# Side-chain choices for a minibinder against an excisionase

The target is an excisionase from Alphaproteobacteria: MSDHSQSSKPVRLLTPQETAAFLSVSVRTVQRLVSAGDLHAVRISKSMRFRMDDLLHFVDRNDWS

The starting binder has 87 residues: SKVDILVAIVMDVANEFGLSQAFKSVVAIGIENFPTDKGKIRMLRALAKKNPRARAFLLELTRKARAEFIANGFKSLYDMLDKMLNQ

The two are predicted to dock like this:
Amino acid sequence: MSDHSQSSKPVRLLTPQETAAFLSVSVRTVQRLVSAGDLHAVRISKSMRFRMDDLLHFVDRNDWS
Amino acid sequence: SKVDILVAIVMDVANEFGLSQAFKSVVAIGIENFPTDKGKIRMLRALAKKNPRARAFLLELTRKARAEFIANGFKSLYDMLDKMLNQ
Repeated sequence: MSDHSQSSKPVRLLTPQETAAFLSVSVRTVQRLVSAGDLHAVRISKSMRFRMDDLLHFVDRNDWS
Repeated sequence: SKVDILVAIVMDVANEFGLSQAFKSVVAIGIENFPTDKGKIRMLRALAKKNPRARAFLLELTRKARAEFIANGFKSLYDMLDKMLNQ
């Protein structure tokens, strides 16, 4: 089971557009949330990417229950 | 793989429902990133709470794909999803 952690599927990251779709906001709003420090982003090369776990934590913190 | 079958079932309904490419990708990524049924449901609940289109899609999924979920070994996941949507 855990012996596949090295060969398991890589965790897929979301683009800013996919993140905007998840949160039901504009891409511009996603960018503002990152700049304000409210939403954590991962930088890969020149691109911004998002972990699904970070989106879930953001939703929990911002009372989207 | 089993998860690939699940994604295929979900995407068939997503395509018929007319979801955007970005939204379909979000759903597929969520299903693939969370290996447990509980993790998948937590993700889908968060999506449905914020996005009325997402909730409408998930309701259609439970109506159209029930037999395929059960036939392919996803009965537990289906029951959890159905319960989530109907409280």

The site combines hydrophobic target residues (L14, F22, L23, M52, L56) with charged ones (R12, E18, D53, D60). The binder meets it mainly through helices 2 and 3 and their adjoining loops. All structures and binding effects here are computed, not measured. Each variant makes replacements in the running best, initially the starting binder, and is compared with it.

## 1. V26Y

Problem: Binder V26, in helix 2, rests against target E18 and F22. Say whether V26Y hurts or helps predicted binding.

Solution: It hurts greatly. No reliable complex is predicted, probably because tyrosine is too large for the space valine occupies.

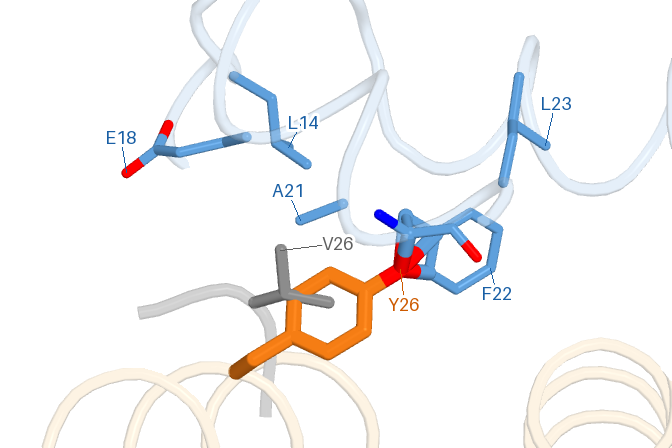
V26Y beside target E18 and F22, with the old side chain gray, the new one orange and target residues blue. These views use one predicted model apiece and draw its polar contacts as dashes; the text counts only contacts that most of the models share.

## 2. F34Y

Problem: Binder loop residue F34 lies against target M52 and L56. Should F34Y be avoided?

Solution: No, it greatly boosts predicted binding. The ring keeps both contacts and adds hydrogen bonds to the side chain and backbone of target D53, so the new hydroxyl likely explains the gain. This variant becomes the running best.

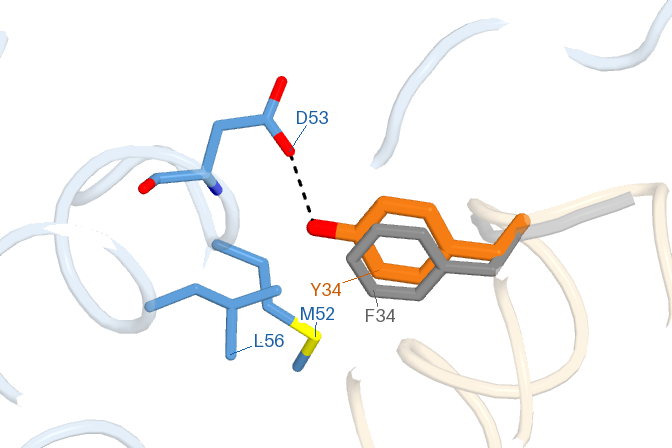
F34Y with target M52, D53 and L56.

## 3. G30D

Problem: Binder G30, in helix 2, just grazes target M52. Is G30D an upgrade?

Solution: No, a large predicted downgrade. The binder's placement becomes uncertain, perhaps because aspartate forces both bulk and charge against a hydrophobic surface.

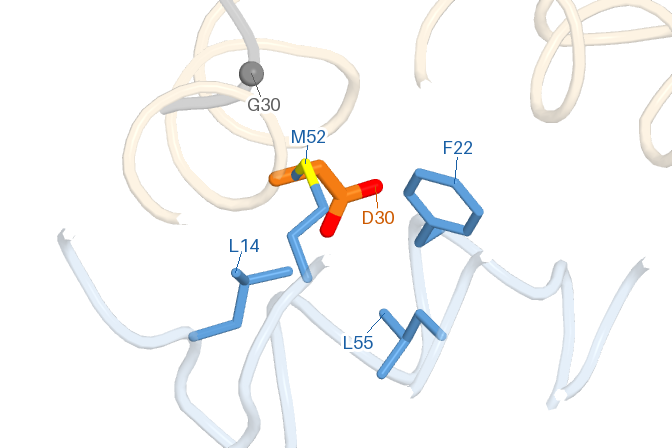
G30D laid onto the earlier design's pose, near target L14, F22 and M52.

## 4. V26I

Problem: Binder V26 still touches target E18 and F22. Does V26I hurt or help?

Solution: It hurts predicted binding. Isoleucine keeps both contacts and reaches target A21, but binder A22 loses touch with target E18. As with tyrosine, extra bulk seems to fit poorly here.

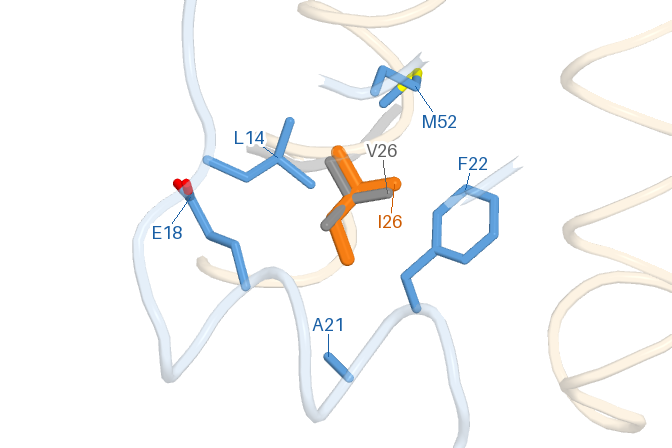
V26I among target E18, A21 and F22.

## 5. Y34Q

Problem: Binder Y34 covers target M52 and L56 and hydrogen-bonds to D53. Should Y34Q be avoided?

Solution: Yes, predicted binding drops sharply. Glutamine still bonds to the side chain of target D53 but loses the backbone bond and the ring's packing. Binder I29, A46 and N51 also lose contacts. A polar tip apparently cannot stand in for the whole tyrosine.

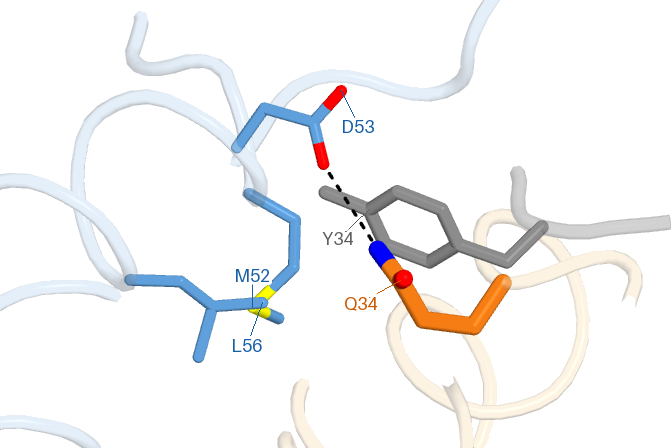
Y34Q beside target M52, D53 and L56.

## 6. L44F

Problem: Binder L44, in helix 3, makes no lasting contact with the target. Is L44F an upgrade?

Solution: No, more of a sidegrade in the prediction. Phenylalanine also stays out of the interface, which probably explains why little changes.

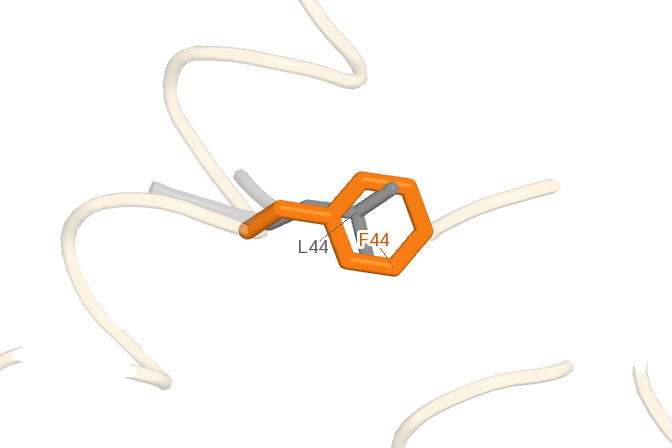
L44F, with no target residue near enough to draw.

## 7. L47Q and N51D

Problem: Binder L47, in helix 3, touches target F22. Binder N51, in the following loop, meets target S24 and hydrogen-bonds to the backbone of A21. Say whether L47Q with N51D hurts or helps.

Solution: The pair badly hurts predicted binding, leaving no dependable pose. Glutamine may spoil hydrophobic packing, and an aspartate side chain cannot donate a hydrogen bond as asparagine can. Either or both could be responsible.

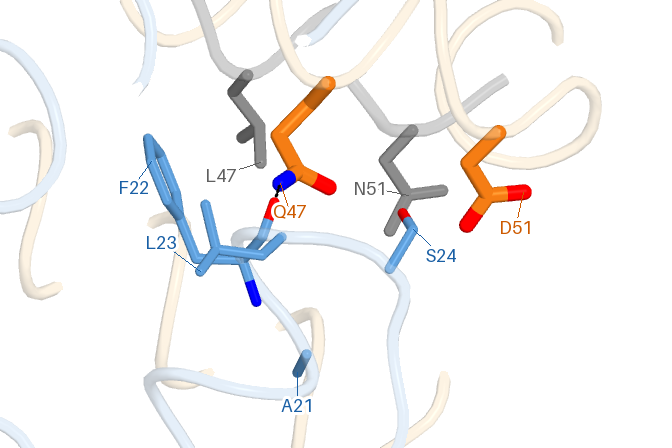
L47Q and N51D near target A21, F22 and S24.

## 8. A22V and F23W

Problem: In binder helix 2, A22 contacts target E18, while F23 only brushes target A21. Should A22V with F23W be avoided?

Solution: Yes, computed binding falls steeply, and the chains no longer dock convincingly. Enlarging two neighbors may crowd the interface, though their effects cannot be separated.

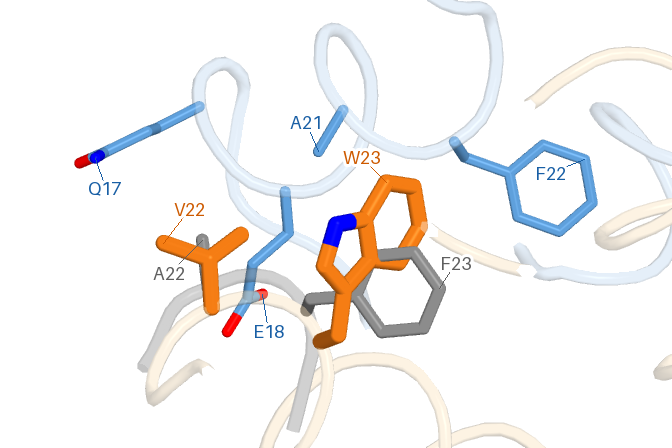
A22V and F23W beside target Q17, E18 and A21.

## 9. R42K

Problem: Binder R42, in helix 3, leans on target L56 and forms a salt bridge with D60. Is R42K an upgrade?

Solution: No, a predicted sidegrade. Lysine keeps the charge but holds neither contact steadily, suggesting that these contacts contribute little.

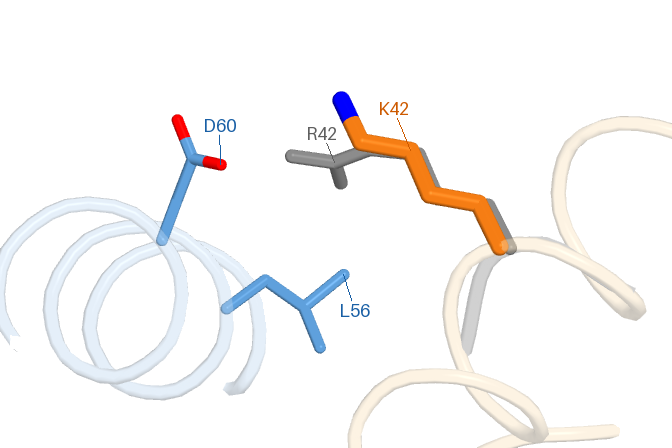
R42K with target L56 and D60.

## 10. D4E

Problem: Binder D4, in helix 1, pairs with target K9 in the starting design but has no stable target partner in the running best. Does D4E hurt or help?

Solution: Neither, by prediction. The longer acid finds no lasting partner either, so this position appears peripheral.

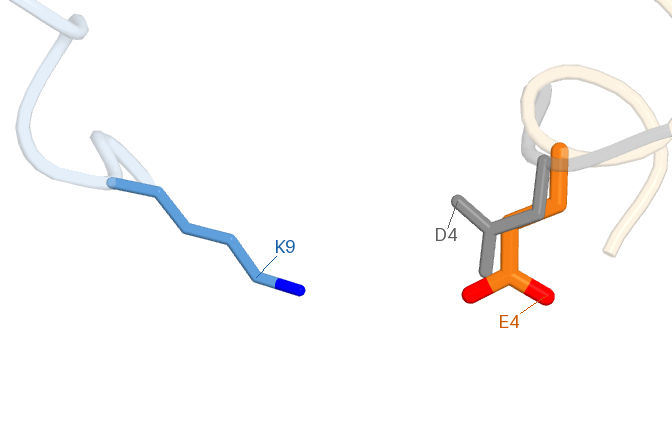
D4E and target K9.

## 11. I29W

Problem: Binder I29, in helix 2, nestles against target R12, L14 and M52. Should I29W be avoided?

Solution: Yes, predicted binding drops heavily. No trustworthy pose emerges, possibly because the broad indole is hard to accommodate where isoleucine sits.

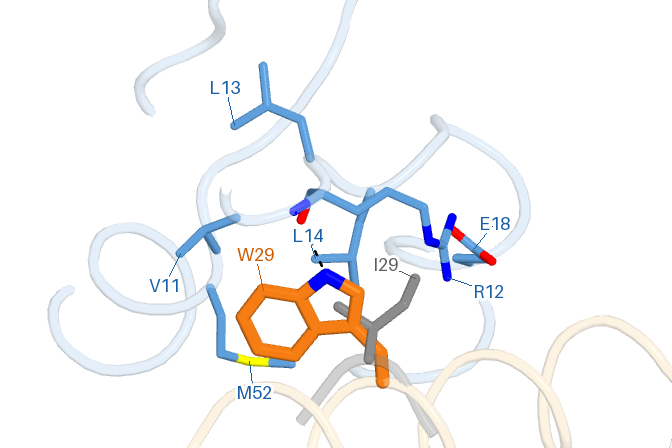
I29W near target R12, L14 and M52.

## 12. K50Q

Problem: Binder K50, in helix 3, lies along target L23 and V59. Is K50Q an upgrade?

Solution: No, computed binding is about the same. Glutamine keeps both contacts, which suggests that they rely on the side chain's carbons and do not need its charge.

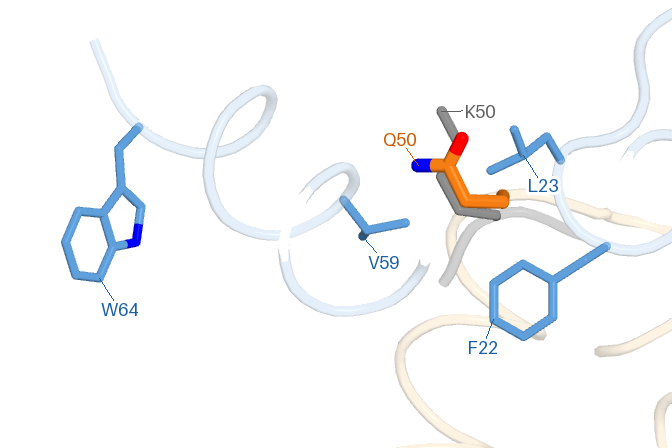
K50Q beside target L23 and V59.

## 13. F23M and K50A

Problem: Binder F23 skims target A21, and binder K50 touches target L23 and V59. Say whether F23M with K50A hurts or helps.

Solution: The pair helps predicted binding. Binder M23 settles against target A21, and binder A50 against target F22, L23 and W64. Binder M43 and A46 now reach target L56, while binder K49 trades a salt bridge with target D63 for contact with V59. Helix 3 may sit more snugly, but neither replacement can take sole credit. Both join Y34 in the new running best.

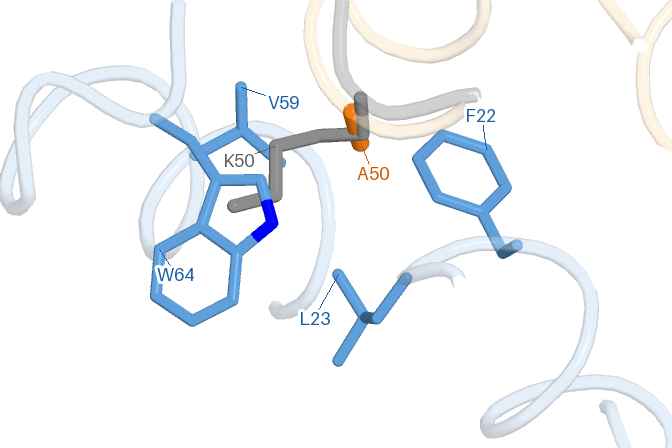
K50A among target F22, L23, V59 and W64.

## 14. L47R and A50N

Problem: Binder L47 and A50 both touch target F22, and A50 also meets target L23 and W64. Should L47R with A50N be avoided?

Solution: Yes, modelled binding is far weaker, with no well-defined complex. Placing charged and polar groups against a hydrophobic patch is a plausible cause, though each replacement's share is unknown.

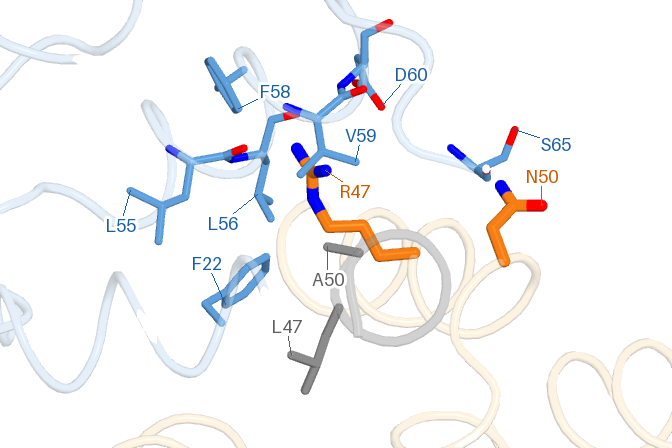
L47R and A50N laid onto the earlier design's pose, near target F22, L56 and V59.

## 15. M23Y and L47W

Problem: Binder M23 contacts target A21, and binder L47 contacts target F22. Is M23Y with L47W an upgrade?

Solution: No, the prediction makes it a sidegrade. Both contacts persist, and binder W47 hydrogen-bonds to the backbone of target A21. Binder K49 regains its salt bridge, while target F22 gains contact with binder M43 and loses it with A50. The rings seem tolerated, but the added contacts bring no clear benefit, and the running best stands.

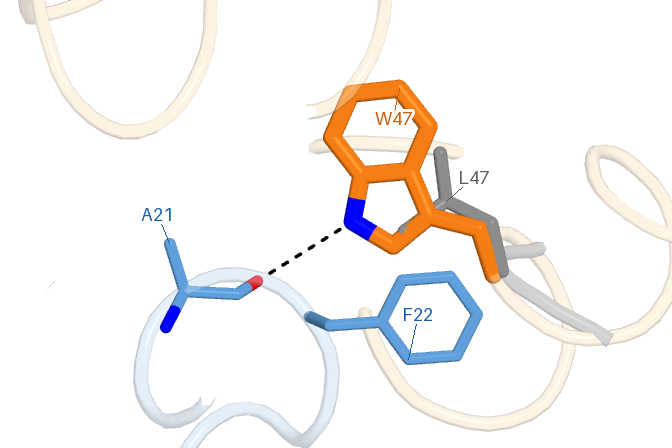
L47W beside target A21 and F22.

## 16. I29W

Problem: With M23 and A50 now in the binder, its I29 still meets target R12, L14 and M52. Does I29W hurt or help here?

Solution: It hurts predicted binding, though less than in variant 11. Tryptophan keeps those contacts, adds target V11 and hydrogen-bonds to the backbone of R12. Binder S25 also bonds to target R12. However, binder E32 loses its salt bridge to that arginine, and binder N33 and Y34 lose their bonds to the target backbone. The indole seems to displace more useful interactions than it supplies.

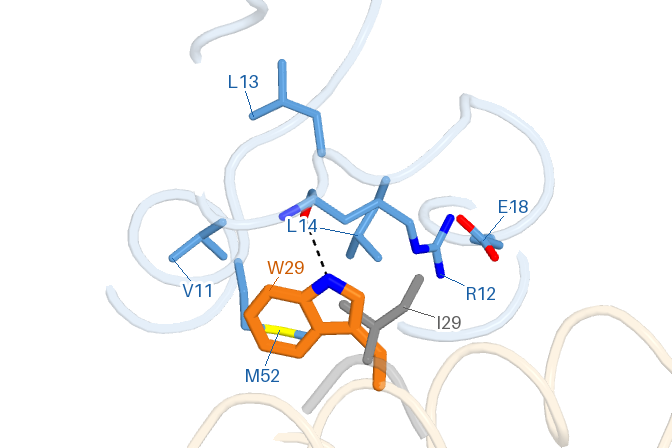
I29W among target V11, R12, L14 and M52.

## What this target wants

Variant 13 is the best overall. It carries F23M, F34Y and K50A and is predicted to bind far better than the start.

Its sequence is: SKVDILVAIVMDVANEFGLSQAMKSVVAIGIENYPTDKGKIRMLRALAKANPRARAFLLELTRKARAEFIANGFKSLYDMLDKMLNQ

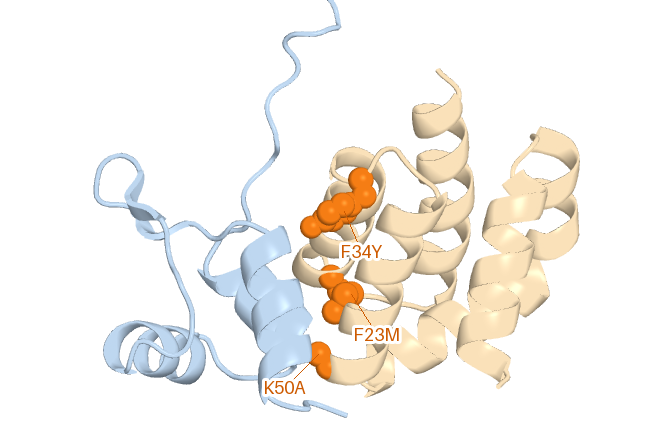
The final complex, with the target pale blue, the binder pale orange and the side chains changed from the start as orange spheres.

The predictions most clearly favor tyrosine at binder position 34, combining a ring against target M52 and L56 with hydrogen bonds to D53. Along binder helix 2, they favor V26, I29 and G30 over every larger replacement tried. They also favor keeping binder E32 and N33 engaged with target R12, although neither is tested directly.

Around target A21, F22 and L23, the favored binder offers methionine at 23 together with alanine at 50, a hydrophobic side chain at 47, and asparagine at 51 bonding to the target backbone. These preferences rest on paired replacements, so each is less certain individually. Binder positions 4, 42 and 44 appear indifferent to the conservative changes tried.

The predictions argue against adding bulk at binder positions 26 and 29, putting aspartate at 30, removing the ring at 34, or combining A22V with F23W. They also disfavor both pairs that make position 47 polar or charged. Extra contacts alone do not promise better predicted binding, especially when a replacement costs its neighbors theirs.